# Shaping an antibody Fv against a Pseudomonas RelE/StbE toxin

The surface this antibody covers is formed mainly by two helices and the loop between them, with exposed hydrophobic side chains lying among charged ones. It belongs to a Pseudomonas mRNA interferase of the RelE/StbE family, the toxin of a type II toxin-antitoxin system.

Target sequence: MFKIQTTEQFRADFRLQLSRGPDLAAFKDVVRHLEKQLPLPPRHCDGQLVGAPGRWCCLVSYDWWLIYQCDIRAGAITLEQTGPHSYLFE

Starting Fv: VH: QVQLVQSGAEVKKPGASVKVSCKGSGYNFTEYYIHWVRQAPGQRLEWIGEINPKVGQAKYNQKFKGRVTLTVDISASTAYMELSSLRSEDTAVYYCARLGEEDLGFIWGQGTLVTVSS VL: DVVMTQSPLSLPVTPGEPASISCRSSQSFHSYLGYMLLNWYLQKPGQSPQLLIYGVSNRASGVPDRFSGSGSGTDFTLKISRVEAEDVGVYYCMQWWDSPLTFGQGTKVEIK

Predicted structure:
């Protein structure tokens, strides 16, 4: 299983998202797929960020996105940012 | 500022029901879940459940399922907890609470003492 | 349900001395994600609980730096480097990573 790591920015983003009544079950399921290196179901719209090799973006649930980095060599997933589309992309 | 103001103390007999209200102000009421927690005298805090005010959907601690009903009145910015078939062990202070955005700590109402005695 | 077990349940302290409160969970949390939802509260006599520590180790706004939190796996600790008279009350750990949200039994801190 891959190790899950978080950045300080992710932890702040996640607290803000959770304060508003999150779909925590959906988030747990996304993280479980990432840990086990399982393909995310198509509904999560997983894709590599343009111009940022190794960084990915997926849809957790309605208007809740997750930006993460996959480091295959280290066997690690780093959760970098999360939140509504407008919050993440201004 | 965010405030949760609860209804006053209640004295009930075993077998009755109680309905506690929790009025939220200083924020957009529909954007934050309302949690309910109780504390019997000398006992630990005990989570009862939560309700999403936007859609009225509640989740319950299995311990209380079947006896507790959580509801909201969005137009009044008020959440309600109704506990039925009261027993003496239901004597407790009942709190409503909402999460803070920066620290995910509960912002608590003042508490409502419910006393169940014959 | 995740059971949170605190030790000690009663902690008489002398002002100026350190204090330490332990909290153990019946299940290991997911690393950083589970830890983000592990909090400590202080309930002073006659008051609602107040947040002290969130996410294992972060002090809430206005909380003095004599309070600190640490831990991992199933074992978590709240420390007070120098107890003051205003620190009396009941301290609770809490988790809500797994439903239902659960609290420890509480640790009553009092001046002896």
């Amino acid at each position: 299983m891959f190790k899950i790591q978080t950045t300080e920015q992710f932890r702040a983003d996640f607290r803000l998202q959770l304060s508003r009544g999150p779909d925590l079950a959906a988030f747990k399921d996304v993280v479980r797929h990432l840990e086990k290196q399982l393909p995310l179901p198509p509904r999560h719209c997983d894709g590599q960020l343009v111009g940022a090799p190794g960084r990915w973006c997926c849809l957790v649930s309605y208007d809740w996105w997750l930006i993460y980095q996959c480091d295959i060599r280290a066997g690690a997933i780093t959760l970098e940012q999360t939140g509504p589309h407008s919050y993440l992309f201004e | 500022q965010v405030q949760l103001v609860q209804s006053g103390a209640e004295v009930k007999k075993p077998g009755a029901s109680v309905k506690v209200s929790c009025k939220g102000s200083g924020y957009n009421f529909t954007e934050y879940y309302i949690h309910w927690v109780r504390q019997a005298p000398g006992q630990r805090l005990e989570w009862i459940g939560e309700i999403n005010p936007k859609v009225g959907q509640a989740k319950y601690n299995q311990k209380f399922k079947g006896r507790v009903t959580l509801t909201v009145d969005i137009s009044a910015s008020t959440a309600y907890m109704e506990l039925s078939s009261l027993r003496s062990e239901d004597t407790a202070v009942y709190y409503c609470a909402r999460l803070g955005e920066e620290d995910l700590g509960f912002i608590w109402g003042q508490g409502t003492l419910v006393t169940v005695s014959s | 349900d995740v059971v949170m077990t605190q030790s000690p349940l009663s902690l008489p302290v002398t002002p100026g001395e350190p204090a330490s409160i332990s909290c153990r969970s019946s299940q290991s949390f997911h690393s950083y994600l589970g830890y983000m939802l592990l909090n400590w509260y202080l309930q002073k006599p006659g008051q609602s609980p107040q947040l002290l520590i969130y996410g294992v180790s972060n002090r809430a706004s206005g909380v003095p730096d004599r309070f600190s939190g640490s831990g991992s796996g199933t074992d978590f600790t709240l420390k007070i480097s120098r107890v003051e008279a205003e620190d009396v009350g009941v301290y609770y750990c809490m988790q809500w990573w797994d439903s239902p949200l659960t609290f420890g039994q509480g640790t009553k801190v009092e001046i002896k």

Binder residues are labelled HC (heavy chain) or LC (light chain) and numbered sequentially along each chain. All structures and outcomes here come from computation, and none from an assay. Each design is built on the running best and compared with it.

## The heavy chain at the end of a target helix

The first design combines HC Tyr32 to His with HC Leu99 to Ile. The tyrosine rests against target Ser19 and Arg20, and the leucine against Ser19. Against the target, the pair makes for a far better predicted binder and becomes the running best.

HC His32 hydrogen bonds to the backbone of target Ser19, while HC Ile99 contacts Ser19 and Gly21. Nearby, HC Tyr33 gains a backbone-to-backbone hydrogen bond with target Arg20, and HC His35 bonds to the Gly21 backbone. A closer fit to this main chain probably outweighs some packing lost elsewhere, though neither mutation can be credited alone.

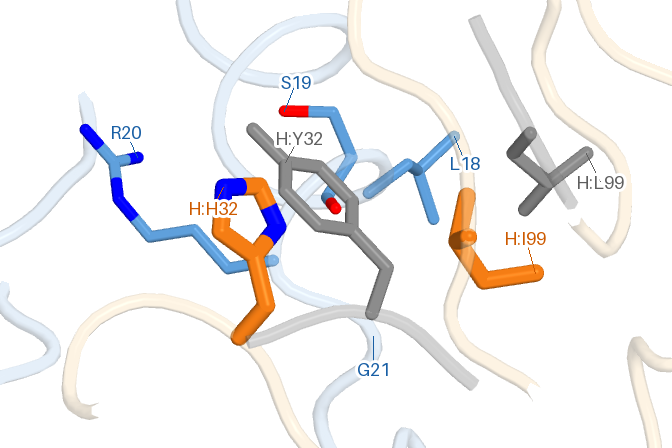
HC Tyr32 to His and HC Leu99 to Ile, with old side chains gray, new ones orange, and target Leu18, Ser19, Arg20 and Gly21 blue. The close-ups each come from a single predicted structure, whose polar contacts are dashed; the text goes by what most predictions agree on, which may be fewer bonds.

HC Gly100 to Tyr replaces a residue that only grazes target Ser19. For this binder, the predicted association is disfavored relative to the running best. The tyrosine finds no lasting contact, and HC His35 loses its bond to target Gly21. Glycine may allow a loop shape that a bulky residue disturbs.

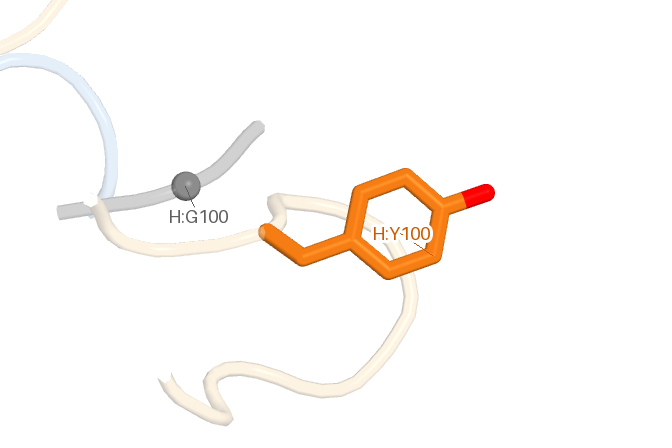
HC Gly100 to Tyr, with no target residue near enough to draw.

Another design pairs HC Gly100 to Tyr with HC Glu101 to His, both at the fringe of target Ser19. Where these mutations are made, the computed affinity slips. HC His101 meets target Leu16 and makes a backbone hydrogen bond with Arg15, but the HC His35 bond is again missing. The added contacts apparently cannot offset the tyrosine.

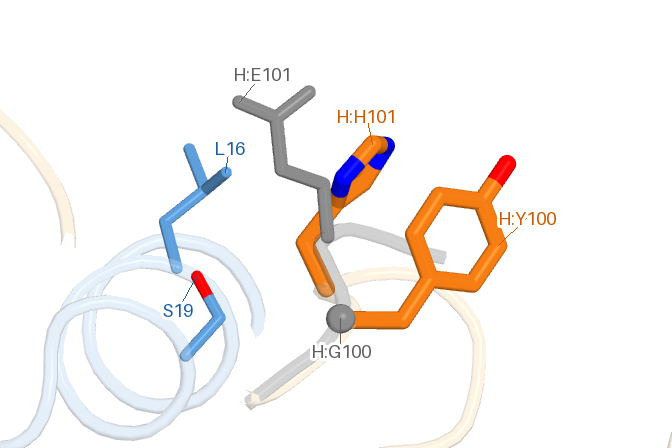
HC Gly100 to Tyr and HC Glu101 to His, beside target Leu16 and Ser19.

## The light chain on the hydrophobic face

LC Tyr32 to Pro comes with LC Tyr54 to His. The first tyrosine lies against target Ile4 and Val31, and the second, in the framework, brushes Arg15. In the model, this variant looks like neither a better nor a worse binder than the running best, and it is not kept. The proline still contacts target Ile4, suggesting that an aromatic ring is dispensable there.

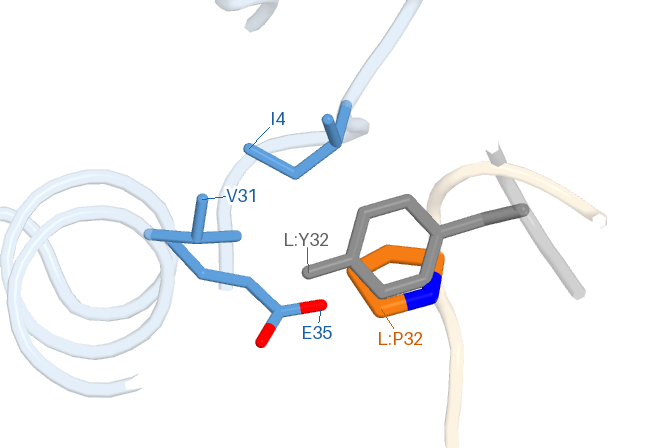
LC Tyr32 to Pro, with target Ile4, Val31 and Glu35.

The next design joins LC Tyr54 to Ile, near target Arg15, with LC Trp96 to Phe, where the tryptophan presses on target Leu18. Assuming the binder acquires both, the complex is expected to be less stable. The isoleucine makes no steady contact, and the phenylalanine leaves Leu18, only skimming target Leu24. The smaller ring may lack the reach, although the two effects are not separated.

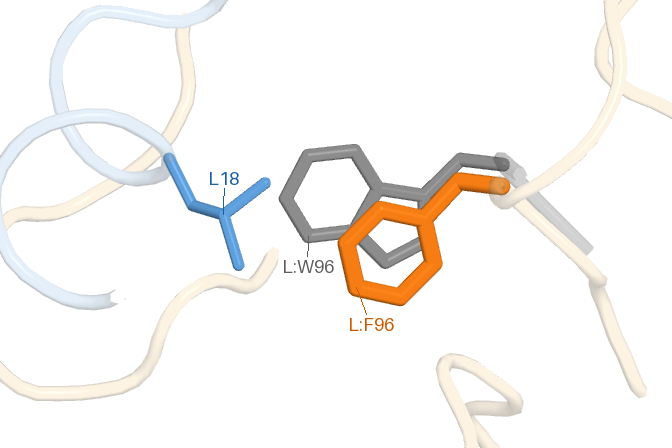
LC Trp96 to Phe, beside target Leu18.

## Around target Leu18 and the neighboring loops

HC Lys54 to Phe is combined with HC Leu104 to His. The lysine forms a salt bridge with target Asp63, and the leucine nestles among target Arg15, Leu18 and Ser19. Together they make for a far worse predicted binder. No reliable arrangement of the complex emerges, so contacts cannot explain the result.

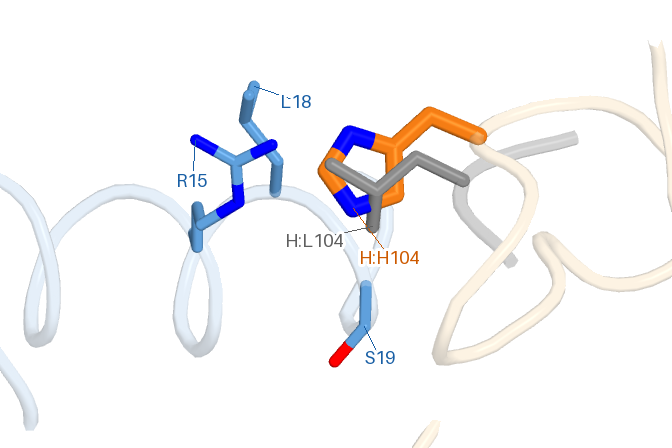
HC Leu104 to His, with target Arg15, Leu18 and Ser19.

HC Asn52 to Thr accompanies LC Tyr35 to Arg. The asparagine lightly touches target Tyr62, while the tyrosine covers target Phe14, Arg15 and Leu18. For the binder carrying both, the modelled association is strongly disfavored. The Fv sits differently, with HC Thr52 bonded to the backbone of target Arg20 and LC Arg35 lacking a steady partner. Placing a charge on a largely hydrophobic patch, beside a target arginine, is one plausible cause.

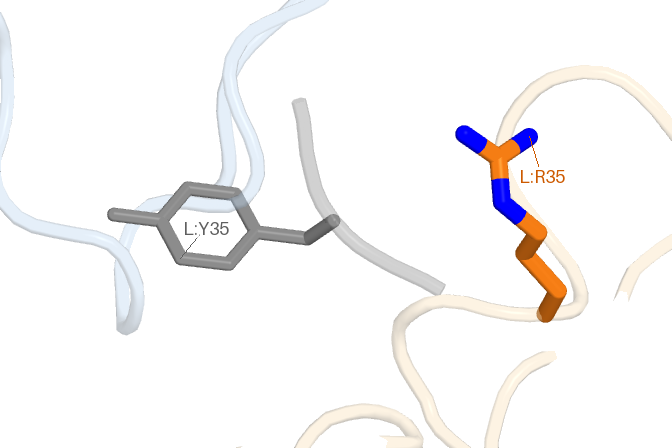
LC Tyr35 to Arg, with the old binder superimposed on the new pose and no target residue near enough to draw.

HC His32 to Glu and HC Tyr33 to His alter neighbors that bond to the backbone of target Ser19 and Arg20, with the tyrosine also covering Gly21 and Pro22. With both made, predicted affinity falls sharply. HC His33 bonds to the backbone of target Gly21, but the Ser19 bond, the Pro22 contact and the HC His35 bond disappear. Charged glutamate cannot donate a hydrogen bond through its side chain as histidine can, which may explain part of the loss.

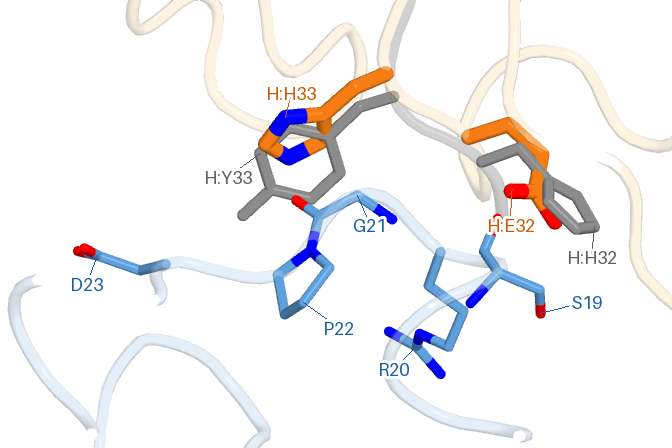
HC His32 to Glu and HC Tyr33 to His, along target Ser19 through Asp23.

HC Val55 to Ile enlarges a side chain that leans on target Tyr62. In the prediction this variant looks like a better binder, and it becomes the running best. The isoleucine keeps the same partner, while HC Lys54 loses its salt bridge to target Asp63. The extra carbon may fit the ring more snugly, though the contacts show no clear gain.

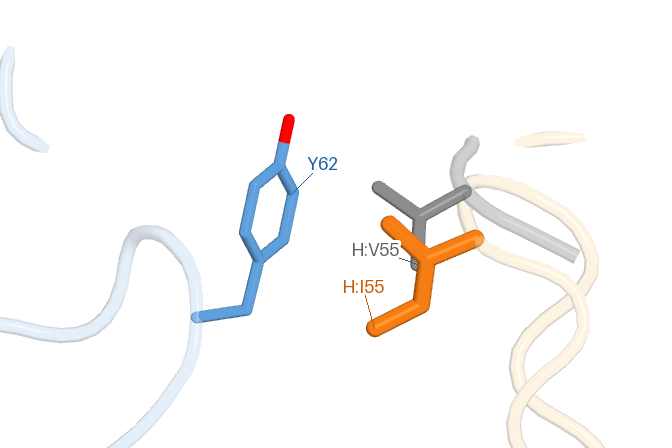
HC Val55 to Ile, beside target Tyr62.

HC Glu102 to Tyr is paired with LC Trp96 to Asp. The glutamate makes a backbone hydrogen bond with target Arg15, and the tryptophan contacts Leu18. If the binder acquires both, the complex is predicted to be far less stable. The Arg15 bond survives, but LC Asp96 leaves Leu18, and both HC His35 and HC Ile99 lose hold of target Gly21. As with phenylalanine at LC position 96, lost packing against Leu18 is a likely contributor.

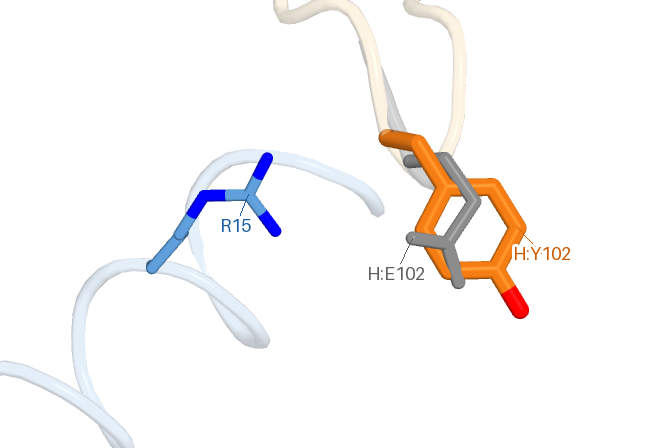
HC Glu102 to Tyr, beside target Arg15.

## The rim near target Tyr62 and Arg20

HC Lys54 to Glu comes with LC Leu101 to Trp. The lysine now rests on target Tyr62, and the leucine has no steady target contact. The pair makes for a better predicted binder and is carried forward as the running best.

HC Glu54 stays against Tyr62, and LC Trp101 just reaches target Gly21 and Pro22. HC Glu101 gains a backbone hydrogen bond with target Arg15, while HC Glu31 loses a salt bridge to target Arg20. Either the reversed charge or the added bulk could be responsible.

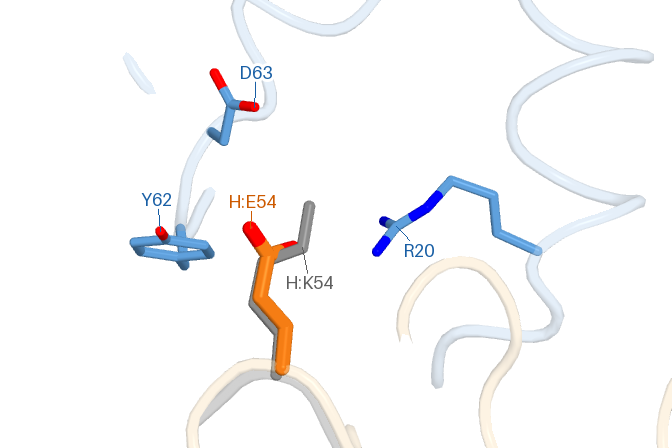
HC Lys54 to Glu, with target Arg20, Tyr62 and Asp63.

HC His32 to Tyr and HC Glu54 to Lys restore two starting residues, replacing the histidine bonded to target Ser19 and the glutamate on target Tyr62. The computed association is disfavored relative to the running best. HC Lys54 keeps the Tyr62 contact and the HC Glu31 salt bridge returns, but HC Tyr32 lies against Ser19 and Arg20 without the hydrogen bond. That bond may matter, although the change of charge could also contribute.

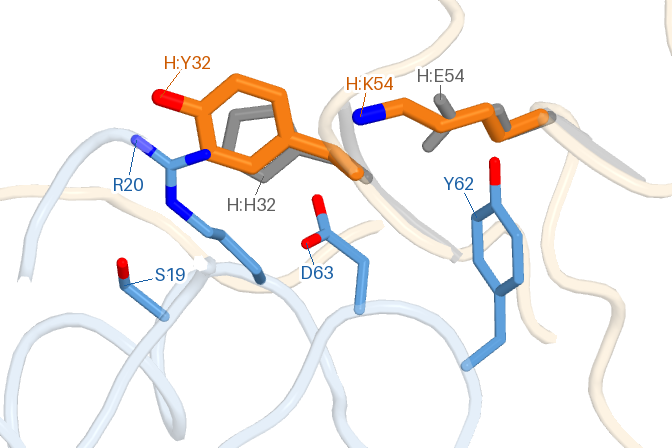
HC His32 to Tyr and HC Glu54 to Lys, with target Ser19, Arg20, Tyr62 and Asp63.

## Target Lys28 and the periphery

LC Asp98 to Glu lengthens the salt bridge partner of target Lys28. Predicted affinity is preserved, and the running best stands. The bridge persists, probably because the flexible lysine accommodates either acid.

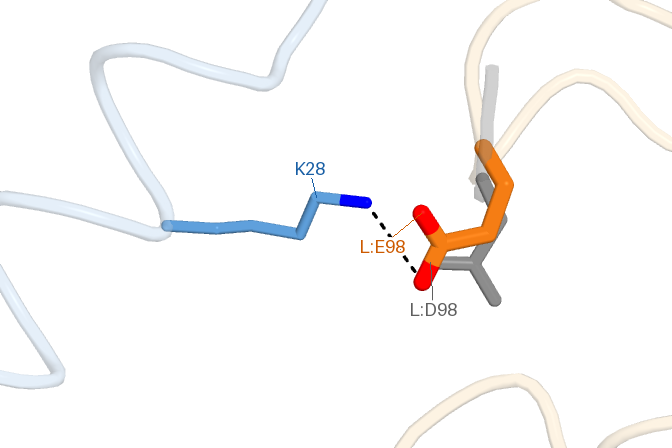
LC Asp98 to Glu, beside target Lys28.

LC Asn58 to Asp changes a residue with no lasting target contact. As modelled, the variant looks neither better nor worse than the running best and is set aside. The aspartate also lacks a partner, so its charge presumably has little influence.

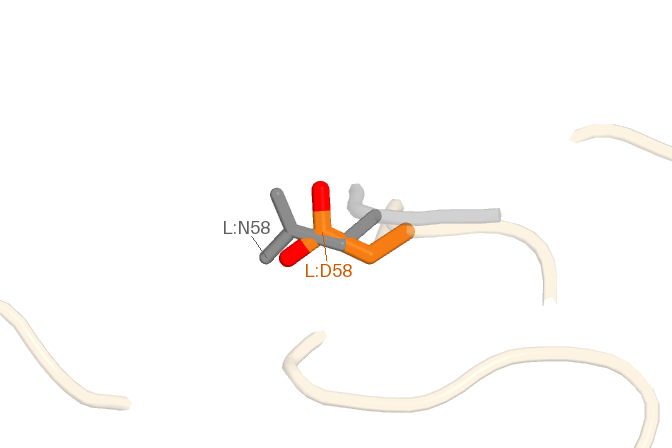
LC Asn58 to Asp, with no target residue near enough to draw.

LC Ser31 to Glu, at a position without steady contact, is combined with LC Asp98 to Glu, opposite target Lys28. With both, the complex is expected to be about as stable as before, and neither is kept. LC Glu98 holds the salt bridge, while LC Glu31 finds no partner that would make its charge useful.

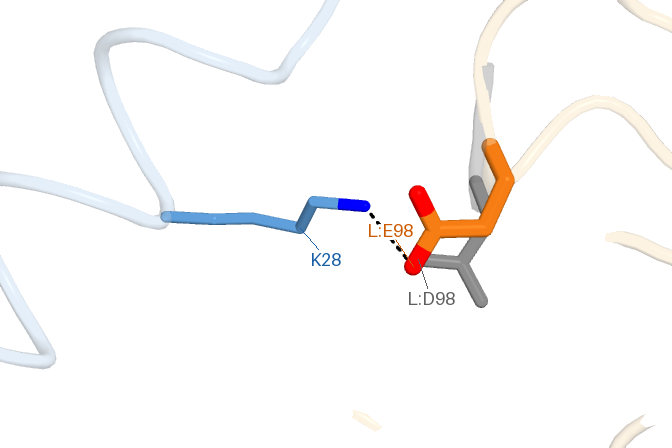
LC Asp98 to Glu in the paired design, with target Lys28.

HC Asn52 to Leu joins LC Asn58 to Asp. The former asparagine grazes target Tyr62, and the latter has no regular partner. Predicted association is on par with the running best, which is retained. HC Leu52 now settles against Tyr62, suggesting that more contact at this rim does not automatically help.

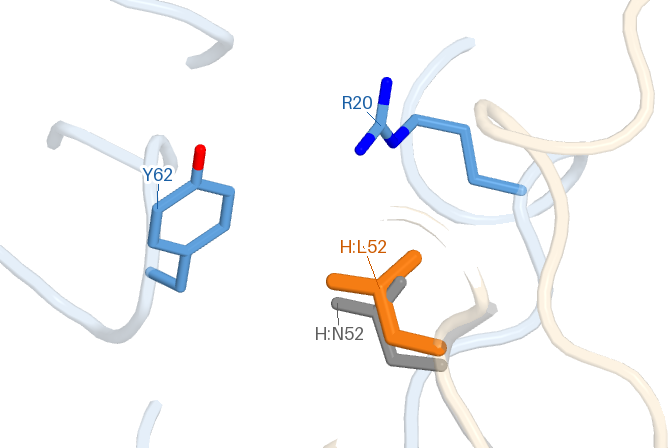
HC Asn52 to Leu, with target Arg20 and Tyr62.

## CDR-H3 against the helix

HC Leu104 to Phe replaces the side chain lodged among target Arg15, Leu18 and Ser19. Where this mutation is made, computed affinity drops steeply. The ring keeps Arg15 and Leu18 but loses Ser19. HC Ile99 also parts from target Gly21, and HC Glu101 loses its bond to Arg15. The site seems to suit a branched aliphatic group better than a flat ring, consistent with the earlier design carrying histidine here.

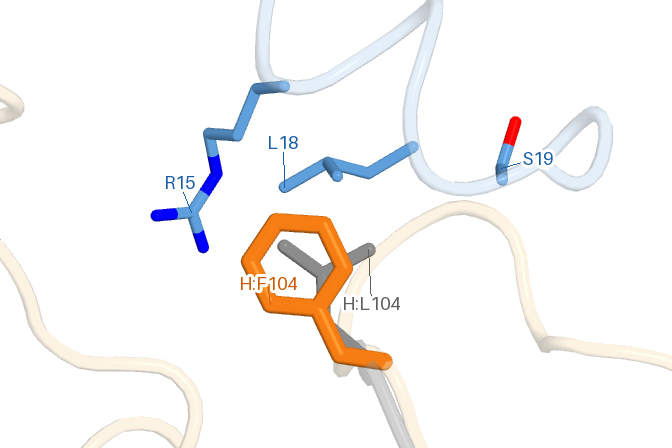
HC Leu104 to Phe, with target Arg15, Leu18 and Ser19.

## The interface as a whole

The best design overall carries HC Tyr32 to His, HC Lys54 to Glu, HC Val55 to Ile, HC Leu99 to Ile and LC Leu101 to Trp. It is predicted to bind far better than the starting Fv, and its interface is modelled with confidence.

Final Fv: VH: QVQLVQSGAEVKKPGASVKVSCKGSGYNFTEHYIHWVRQAPGQRLEWIGEINPEIGQAKYNQKFKGRVTLTVDISASTAYMELSSLRSEDTAVYYCARIGEEDLGFIWGQGTLVTVSS VL: DVVMTQSPLSLPVTPGEPASISCRSSQSFHSYLGYMLLNWYLQKPGQSPQLLIYGVSNRASGVPDRFSGSGSGTDFTLKISRVEAEDVGVYYCMQWWDSPWTFGQGTKVEIK

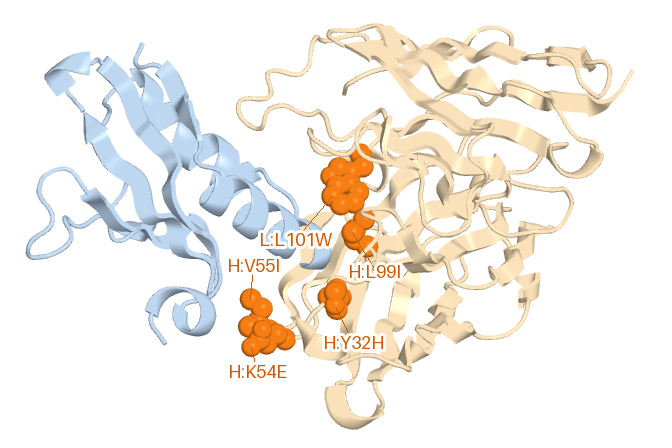
The final complex, with the target pale blue, the binder pale orange and the side chains that differ from the start as orange spheres.

The predictions favor a binder that hydrogen bonds to the target backbone from Ser19 to Gly21, here through HC His32, HC Tyr33 and HC His35. They favor branched aliphatic side chains alongside, at HC Ile99 and HC Leu104, and glycine over tyrosine at HC position 100. Target Leu18 appears to want hydrophobic cover, supplied by HC Leu104, LC Tyr35, LC Leu37 and LC Trp96.

Toward the edges, the predictions favor HC Ile55 against target Tyr62 and accept either acid at LC position 98 opposite target Lys28. HC Glu54 and LC Trp101 are supported only as a pair, and extra acids outside the contact surface bring no predicted gain. The clearest things to avoid are a ring at HC position 104 and tyrosine's bulk at HC position 100. Paired mutations also argue against replacing HC His32, HC Tyr33, LC Tyr35 or LC Trp96.